Biochemist: A phenylalanine on a strand of the target offers its ring to the binder, in a hydrophobic site bordered by charged residues. The target is an alpha-amylase/branching enzyme C-terminal all beta domain-containing protein from Variovorax sp. WS11, and the binder is a 72-residue helical minibinder.

The target sequence is: MTWGAAPSCACSGPRLEAPEPAMRDFLRCTRELIRLRWRLPAMRADGFRVIDAHDGNRFLAFHRWVPGAGEDVVVVVSLADQPRYHYRVGFPSGGRWLEAFNSDVYDHWVNPQVVGNAGAVEAHPVPMHEFDHSAELTLPPNAILVFCRSFA

The starting design is: DDDDDDDRAEEIYEAFEEAERLADELIKLAQDFKKNKSMSSEERSRILDDAIDYVAAYRFYRFMFRYFRSDR

Co-folded model of the target and the binder:
Amino acid sequence: MTWGAAPSCACSGPRLEAPEPAMRDFLRCTRELIRLRWRLPAMRADGFRVIDAHDGNRFLAFHRWVPGAGEDVVVVVSLADQPRYHYRVGFPSGGRWLEAFNSDVYDHWVNPQVVGNAGAVEAHPVPMHEFDHSAELTLPPNAILVFCRSFA
Amino acid sequence: DDDDDDDRAEEIYEAFEEAERLADELIKLAQDFKKNKSMSSEERSRILDDAIDYVAAYRFYRFMFRYFRSDR
Repeated sequence: MTWGAAPSCACSGPRLEAPEPAMRDFLRCTRELIRLRWRLPAMRADGFRVIDAHDGNRFLAFHRWVPGAGEDVVVVVSLADQPRYHYRVGFPSGGRWLEAFNSDVYDHWVNPQVVGNAGAVEAHPVPMHEFDHSAELTLPPNAILVFCRSFA
Repeated sequence: DDDDDDDRAEEIYEAFEEAERLADELIKLAQDFKKNKSMSSEERSRILDDAIDYVAAYRFYRFMFRYFRSDR
């Protein structure tokens, strides 16, 4: 039993030294994930399609929208343990898509080594994933990205 | 003391396994949906929630792993 015995320096690390910045980053990321579902109507709506689900690349993408209104959202999940660059993903329409969320931002917030798309990507008329348009993405490892047309 | 370190190591391992199980389930669910082209309202909610849970689980694993390593 470790009943009440004070831990030695070697044994006390995890309980004593949860770093305040890491705790704050984790809470901030969780809070923003919760808020994301309320800020983007498509995340709670009936429009849903899997864009791609690739076991070998450990990659998942799906399209959400509000039937009758659009409000398109593309959600990308990288399940791989390394970053990917120039990863082409089908998008439902061309033009600018805002990177509304990138979970890698919150790993040491603001993450100075964030892997992401600098706030936006451009979808071009290059067919992919049964869409007429696609964009090249930078994918952080073990992360979720959310793209939308506008917040306003 | 050492029990805290062993418990922490087990928590890290369990968090990693949970994140990997969520990843496998996510991919399988999405592939099944593409194949049969049918997904209930509940399944739509579950796949998104599971994706969010995966990110949260992996972030917890990464946090715990980094913290444990910095002590050792």

Structural biologist: The structures and effects on binding are all computed, not measured, and may be mistaken.

Biochemist: The first trial combines I27L in the binder's helix 1 with R59K and R66V in helix 2. What happens?

Structural biologist: Predicted binding is stronger, and this becomes the incumbent, the design that new mutations build on. L27 keeps the target's L79 but leaves D55 and R58. Like the arginine, K59 lies against target F26 and hydrogen-bonds to the S103 backbone; it loses the bond to Y106, but reaches C29 and forms a salt bridge with D107. V66 gives up its predecessor's bridge to that aspartate and only grazes target V110. The pose also shifts, so no single mutation can take the credit.

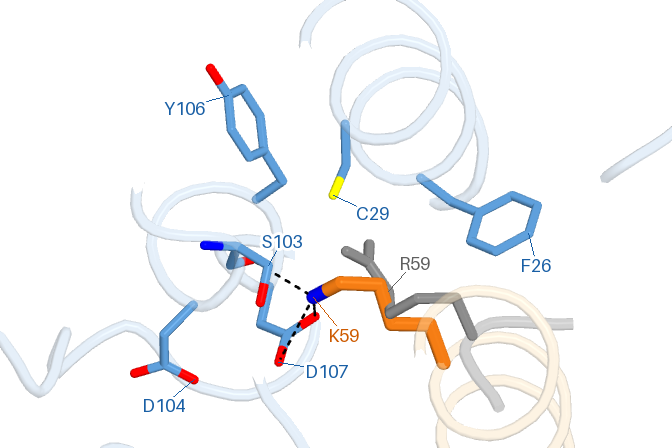
R59K is shown with the old side chain in gray, the new in orange, and target residues including F26, C29, S103 and D107 in blue. These views use one predicted model apiece and draw its polar contacts as dashes; the text counts only contacts that most of the models share.

Biochemist: What about K34F in helix 1, with I47Y and A56W in helix 2?

Structural biologist: They are expected to hurt badly. In the incumbent, K34 touches target V50 and pairs with D52, I47 rests against target F48 and F62, and A56 meets target F26. The variant cannot be placed reliably, so its contacts are unknown. Removing a charge while crowding in large rings is a plausible cause, but their effects cannot be separated.

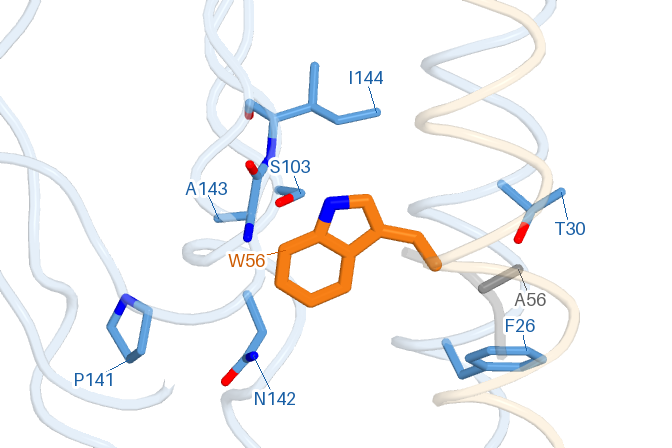
A56W is shown near target F26, T30, A143 and I144, with the variant superimposed on the earlier pose.

Biochemist: How does L48I in helix 2 fare?

Structural biologist: Predicted affinity is lower, so leucine stays. It touches the target's R37, M43 and F62, whereas isoleucine keeps F62 and exchanges the others for target F48. Branching closer to the backbone may leave it less able to reach toward M43.

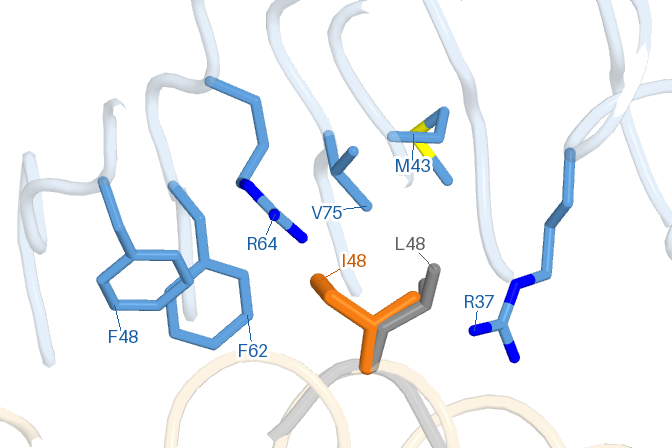
L48I is shown among target R37, M43, F48 and F62.

Biochemist: And its neighbor, D49E?

Structural biologist: That is predicted to destabilize the complex and is dropped. D49 forms a salt bridge with target R37, while glutamate finds no lasting partner. The charge is unchanged, so the longer, more flexible side chain probably suits the spacing less well.

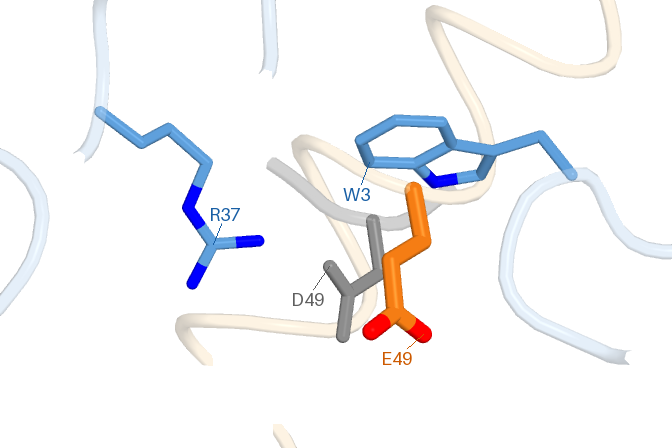
D49E is shown with target W3 and R37.

Biochemist: Farther along helix 2, what does F63L do?

Structural biologist: Predicted binding is about the same, and the incumbent stands. The phenylalanine touches target P19, A22 and W109, and leucine retains only A22. The ring's extra contacts seem to add little.

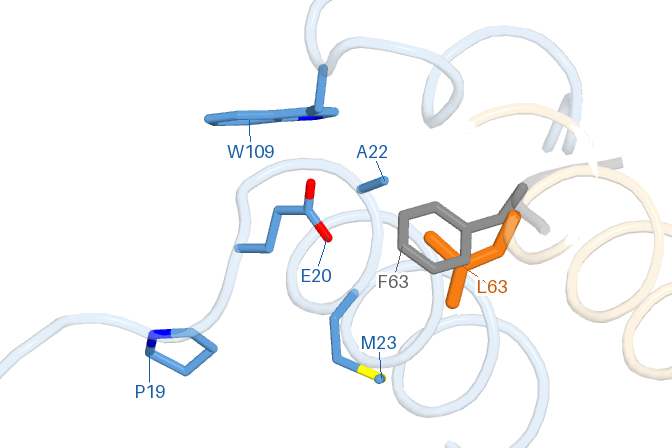
F63L is shown near target P19, A22, M23 and W109.

Biochemist: What comes of F33V in helix 1, plus Y54H and R62K in helix 2?

Structural biologist: The variant is predicted to bind more weakly and is set aside. Binder position 33 moves from target F48 to V50. H54 preserves the tyrosine's contact with target L79 and its hydrogen bond to N142, but no longer packs against N142. K62 loses the arginine's salt bridge to target D107. This trial alone cannot say which loss matters.

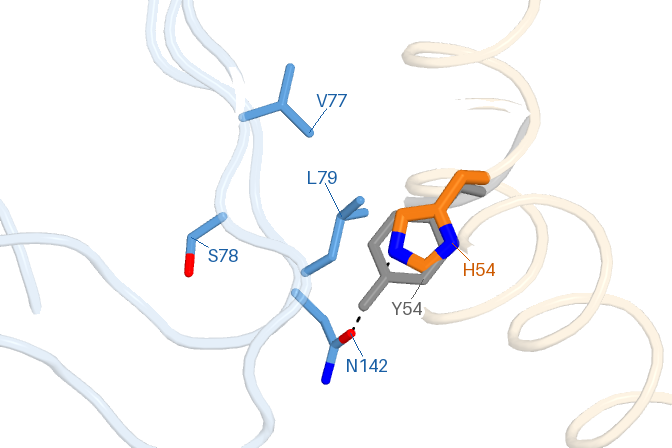
Y54H is shown with target V77, S78, L79 and N142.

Biochemist: And F60L in helix 2?

Structural biologist: Predicted affinity hardly moves, so it is not kept. Either side chain merely brushes target F26, leaving little to gain or lose.

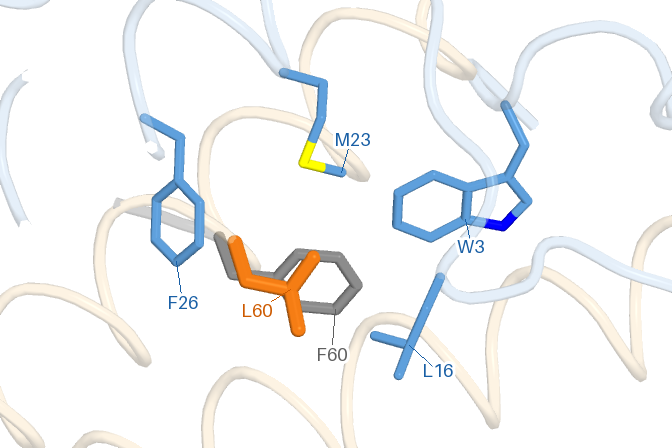
F60L is shown near target W3, L16, M23 and F26.

Biochemist: What happens with F63M?

Structural biologist: It is expected to make little difference, and F63 remains. Methionine trades target P19, A22 and W109 for W3 and M23. This end of the helix appears to tolerate different hydrophobic arrangements.

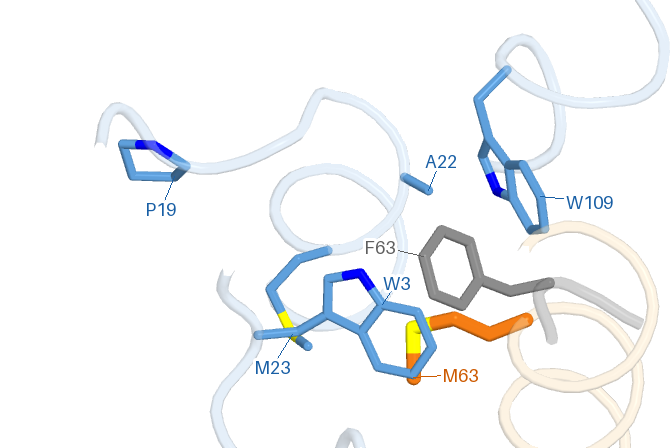
F63M is shown with target W3, P19, A22, M23 and W109.

Biochemist: How about L48W?

Structural biologist: It is predicted to bind more tightly and becomes the incumbent. Tryptophan keeps the leucine's contacts with target M43 and F62, gives up R37, and adds L33, L36, V75 and V146. The broad indole apparently fills a hydrophobic pocket between the target's helices and strands that leucine only partly occupies. As the only mutation here, it earns the credit.

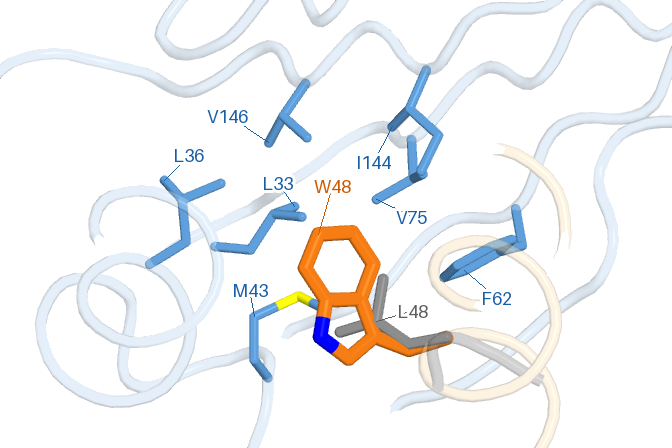
L48W is shown among target L33, L36, M43, F62, V75 and V146.

Biochemist: On that background, what do F33V, F63L and M64N do together?

Structural biologist: Predicted binding is weaker, so none carries forward. V33 again swaps target F48 for V50. L63 leaves target P19, A22, F26 and W109 for D25, a poor partner for a hydrocarbon. In helix 2, M64 has no persistent target contact, and N64 just skims target A22. The binder's W48 also loses target L36, and its A51 loses target I144. Asparagine favors helices less than methionine does and might disturb the fit, but that is not isolated.

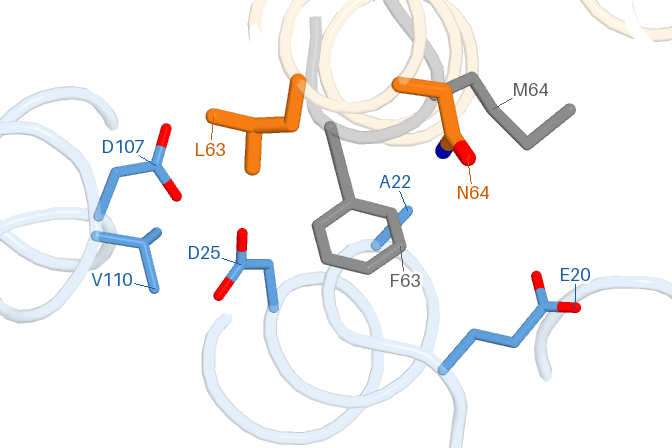
F63L and M64N are shown near target E20, A22 and D25, with the old binder superimposed on the new pose.

Biochemist: What does Y54H do by itself?

Structural biologist: Predicted affinity is much lower, and tyrosine stays. Histidine still touches target L79 and hydrogen-bonds to N142, but the packing against N142 disappears again. A smaller, more polar ring may fit this spot poorly, although the contacts don't fully explain so large an effect. This makes Y54H a likely contributor to the earlier result with F33V and R62K.

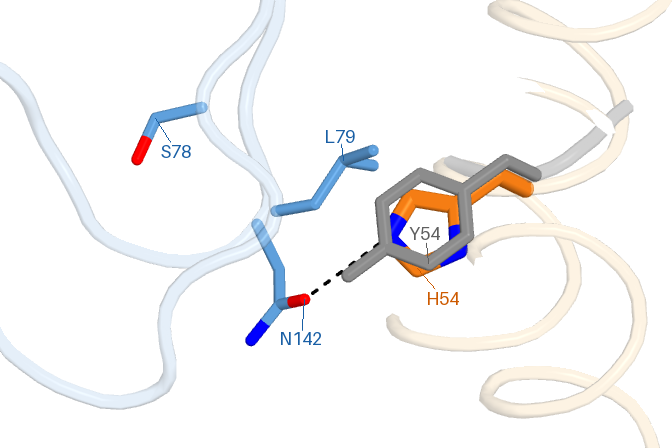
Y54H is shown beside target S78, L79 and N142.

Biochemist: And Y58T, one helical turn along?

Structural biologist: It is expected to hurt and is not adopted. Y58 both leans on target N142 and hydrogen-bonds to it, while threonine keeps only the packing. Its hydroxyl probably sits too close to the backbone to reach. Elsewhere, binder Q31 loses its hydrogen bond to target D55, which may add to the cost.

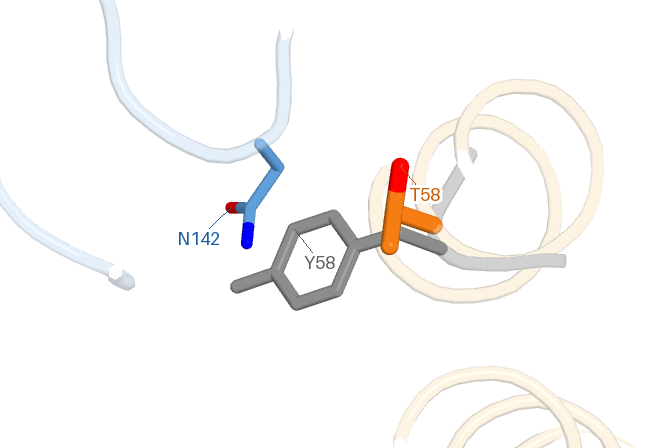
Y58T is shown with target N142.

Biochemist: What about S70T, near the end of helix 2?

Structural biologist: Predicted binding is essentially unchanged, so serine remains. Neither residue has a consistent contact with the target.

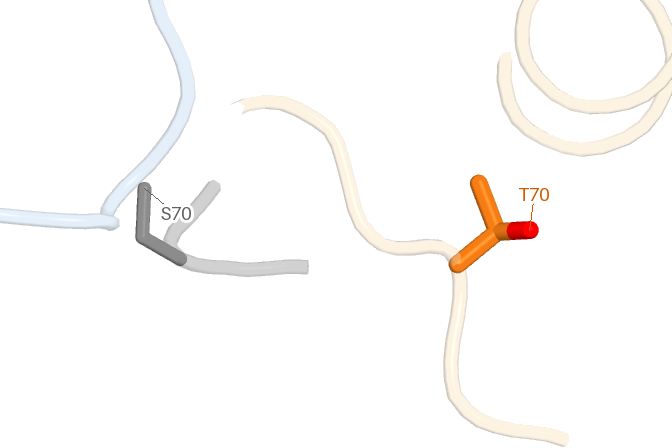
S70T is shown with the old binder superimposed on the new pose and no target residue near enough to draw.

Biochemist: And I52V, in the same helix?

Structural biologist: Predicted affinity stays about level, and the incumbent holds. Both side chains sit against target L33, so isoleucine's extra methyl group seems dispensable.

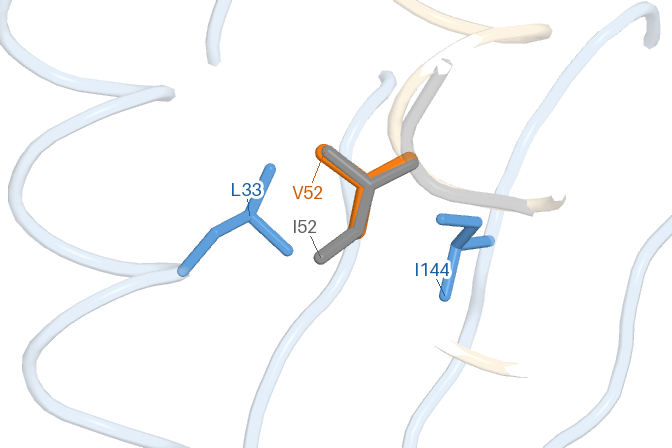
I52V is shown with target L33 and I144.

Biochemist: How does F33V fare alone?

Structural biologist: It is expected neither to help nor to hurt, and F33 stays. Here valine keeps the contact with target F48 and adds V50, so a smaller hydrophobic residue appears sufficient. Since F63L is also neutral alone, though on the previous incumbent, their result with M64N may reflect the asparagine or the combination.

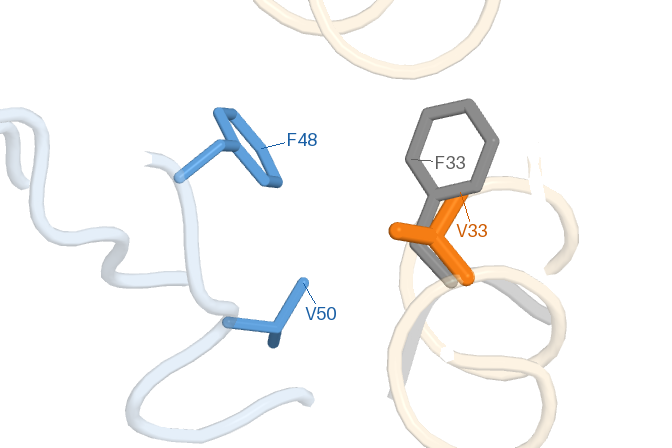
F33V is shown beside target F48 and V50.

Biochemist: And R62K alone?

Structural biologist: There is no clear change in predicted binding, and arginine is retained. Lysine loses the salt bridge to target D107 and makes only glancing contact with D107, W109 and V110. The binder's K59 already pairs with that aspartate, which may make another bridge redundant.

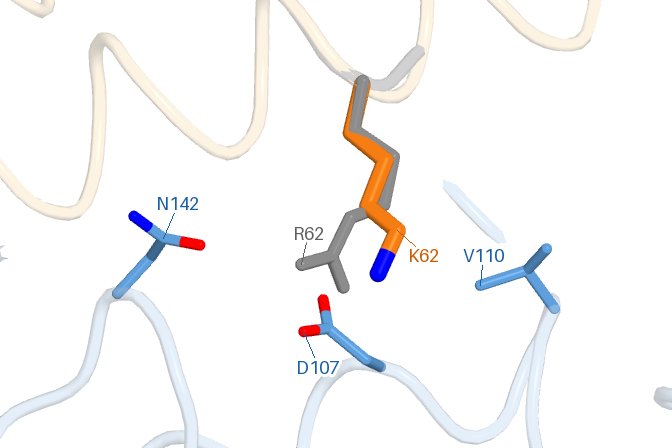
R62K is shown near target D107, V110 and N142.

Biochemist: What does F60L do with the binder's W48 in place?

Structural biologist: Predicted affinity is again similar, and the mutation is left out. F60 has no stable target partner in this incumbent. Leucine picks up target W3, with no evident benefit.

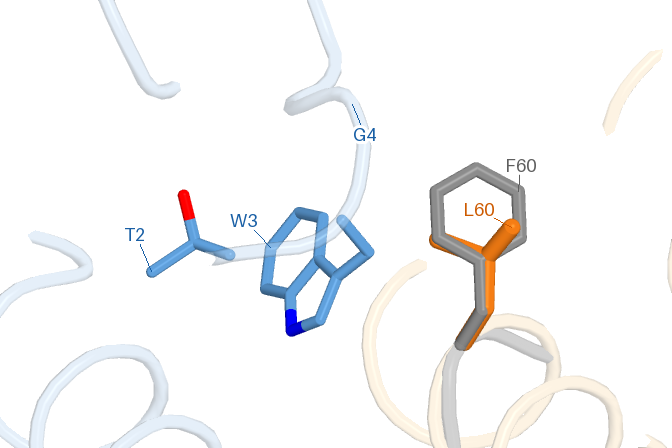
F60L is shown with target T2, W3 and G4.

Biochemist: What about R44M and S45D, early in helix 2, together with F63L?

Structural biologist: They are predicted to destabilize the complex, so the incumbent stays. R44 forms a salt bridge with target D46 and hydrogen-bonds to its backbone. Methionine loses those interactions, although it still lies against target D46 and F48 and avoids the like charge beside R64. D45 gains a salt bridge to target R37, which serine scarcely reaches, and L63 keeps only target A22. Losing the pairing with D46 may outweigh the gains, but neither R44M nor S45D is tested alone.

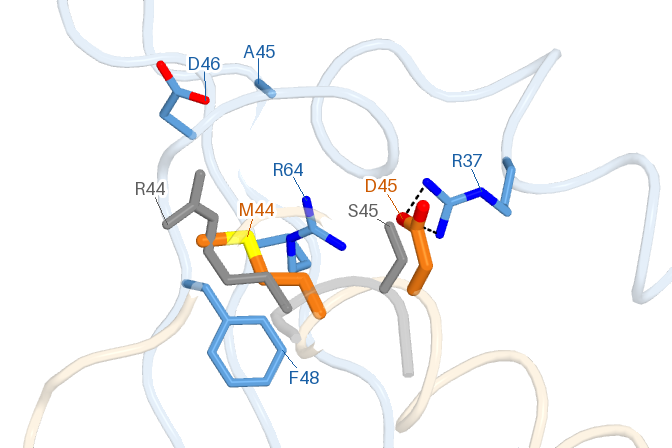
R44M and S45D are shown with target R37, D46, F48 and R64.

Biochemist: Which design comes out best overall?

Structural biologist: The one carrying I27L, L48W, R59K and R66V, which is predicted to bind far more tightly than the starting design, with a confidently modelled interface.

Its sequence is: DDDDDDDRAEEIYEAFEEAERLADELLKLAQDFKKNKSMSSEERSRIWDDAIDYVAAYKFYRFMFVYFRSDR

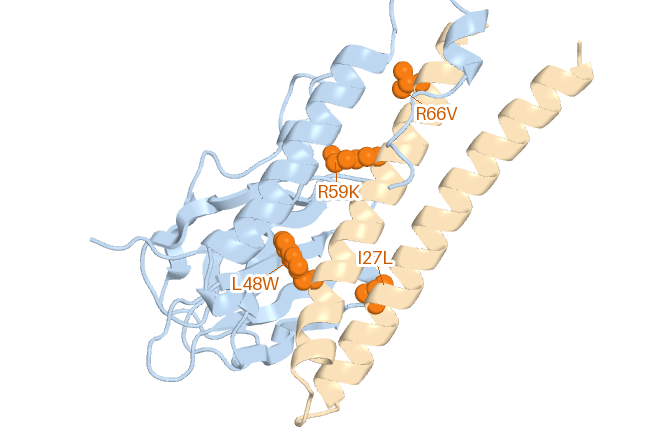
The whole final complex is shown with the target in pale blue, the binder in pale orange, and the I27L, L48W, R59K and R66V side chains as orange spheres.

Biochemist: So what does this target want from a binder?

Structural biologist: The predictions favor aromatic anchors on helix 2: tryptophan at 48 for the target's pocket around M43 and F62, and tyrosines at 54 and 58 that both pack against and hydrogen-bond to target N142. Helix 1 adds hydrophobic cover over target F48, L60 and L79.

Around that core, they favor aspartate at binder position 49, facing target R37. The binder's K34, R44 and K59 pair with target D52, D46 and D107 respectively and seem worth keeping, though that evidence comes only from combined mutations. Binder positions 33, 52, 60, 62, 63 and 70 tolerate the single substitutions tried.

The predictions argue against isoleucine at 48, glutamate at 49, threonine at 58 and especially histidine at 54. They also disfavor the combinations containing M64N or R44M with S45D, and strongly disfavor adding bulky rings at 34, 47 and 56 together.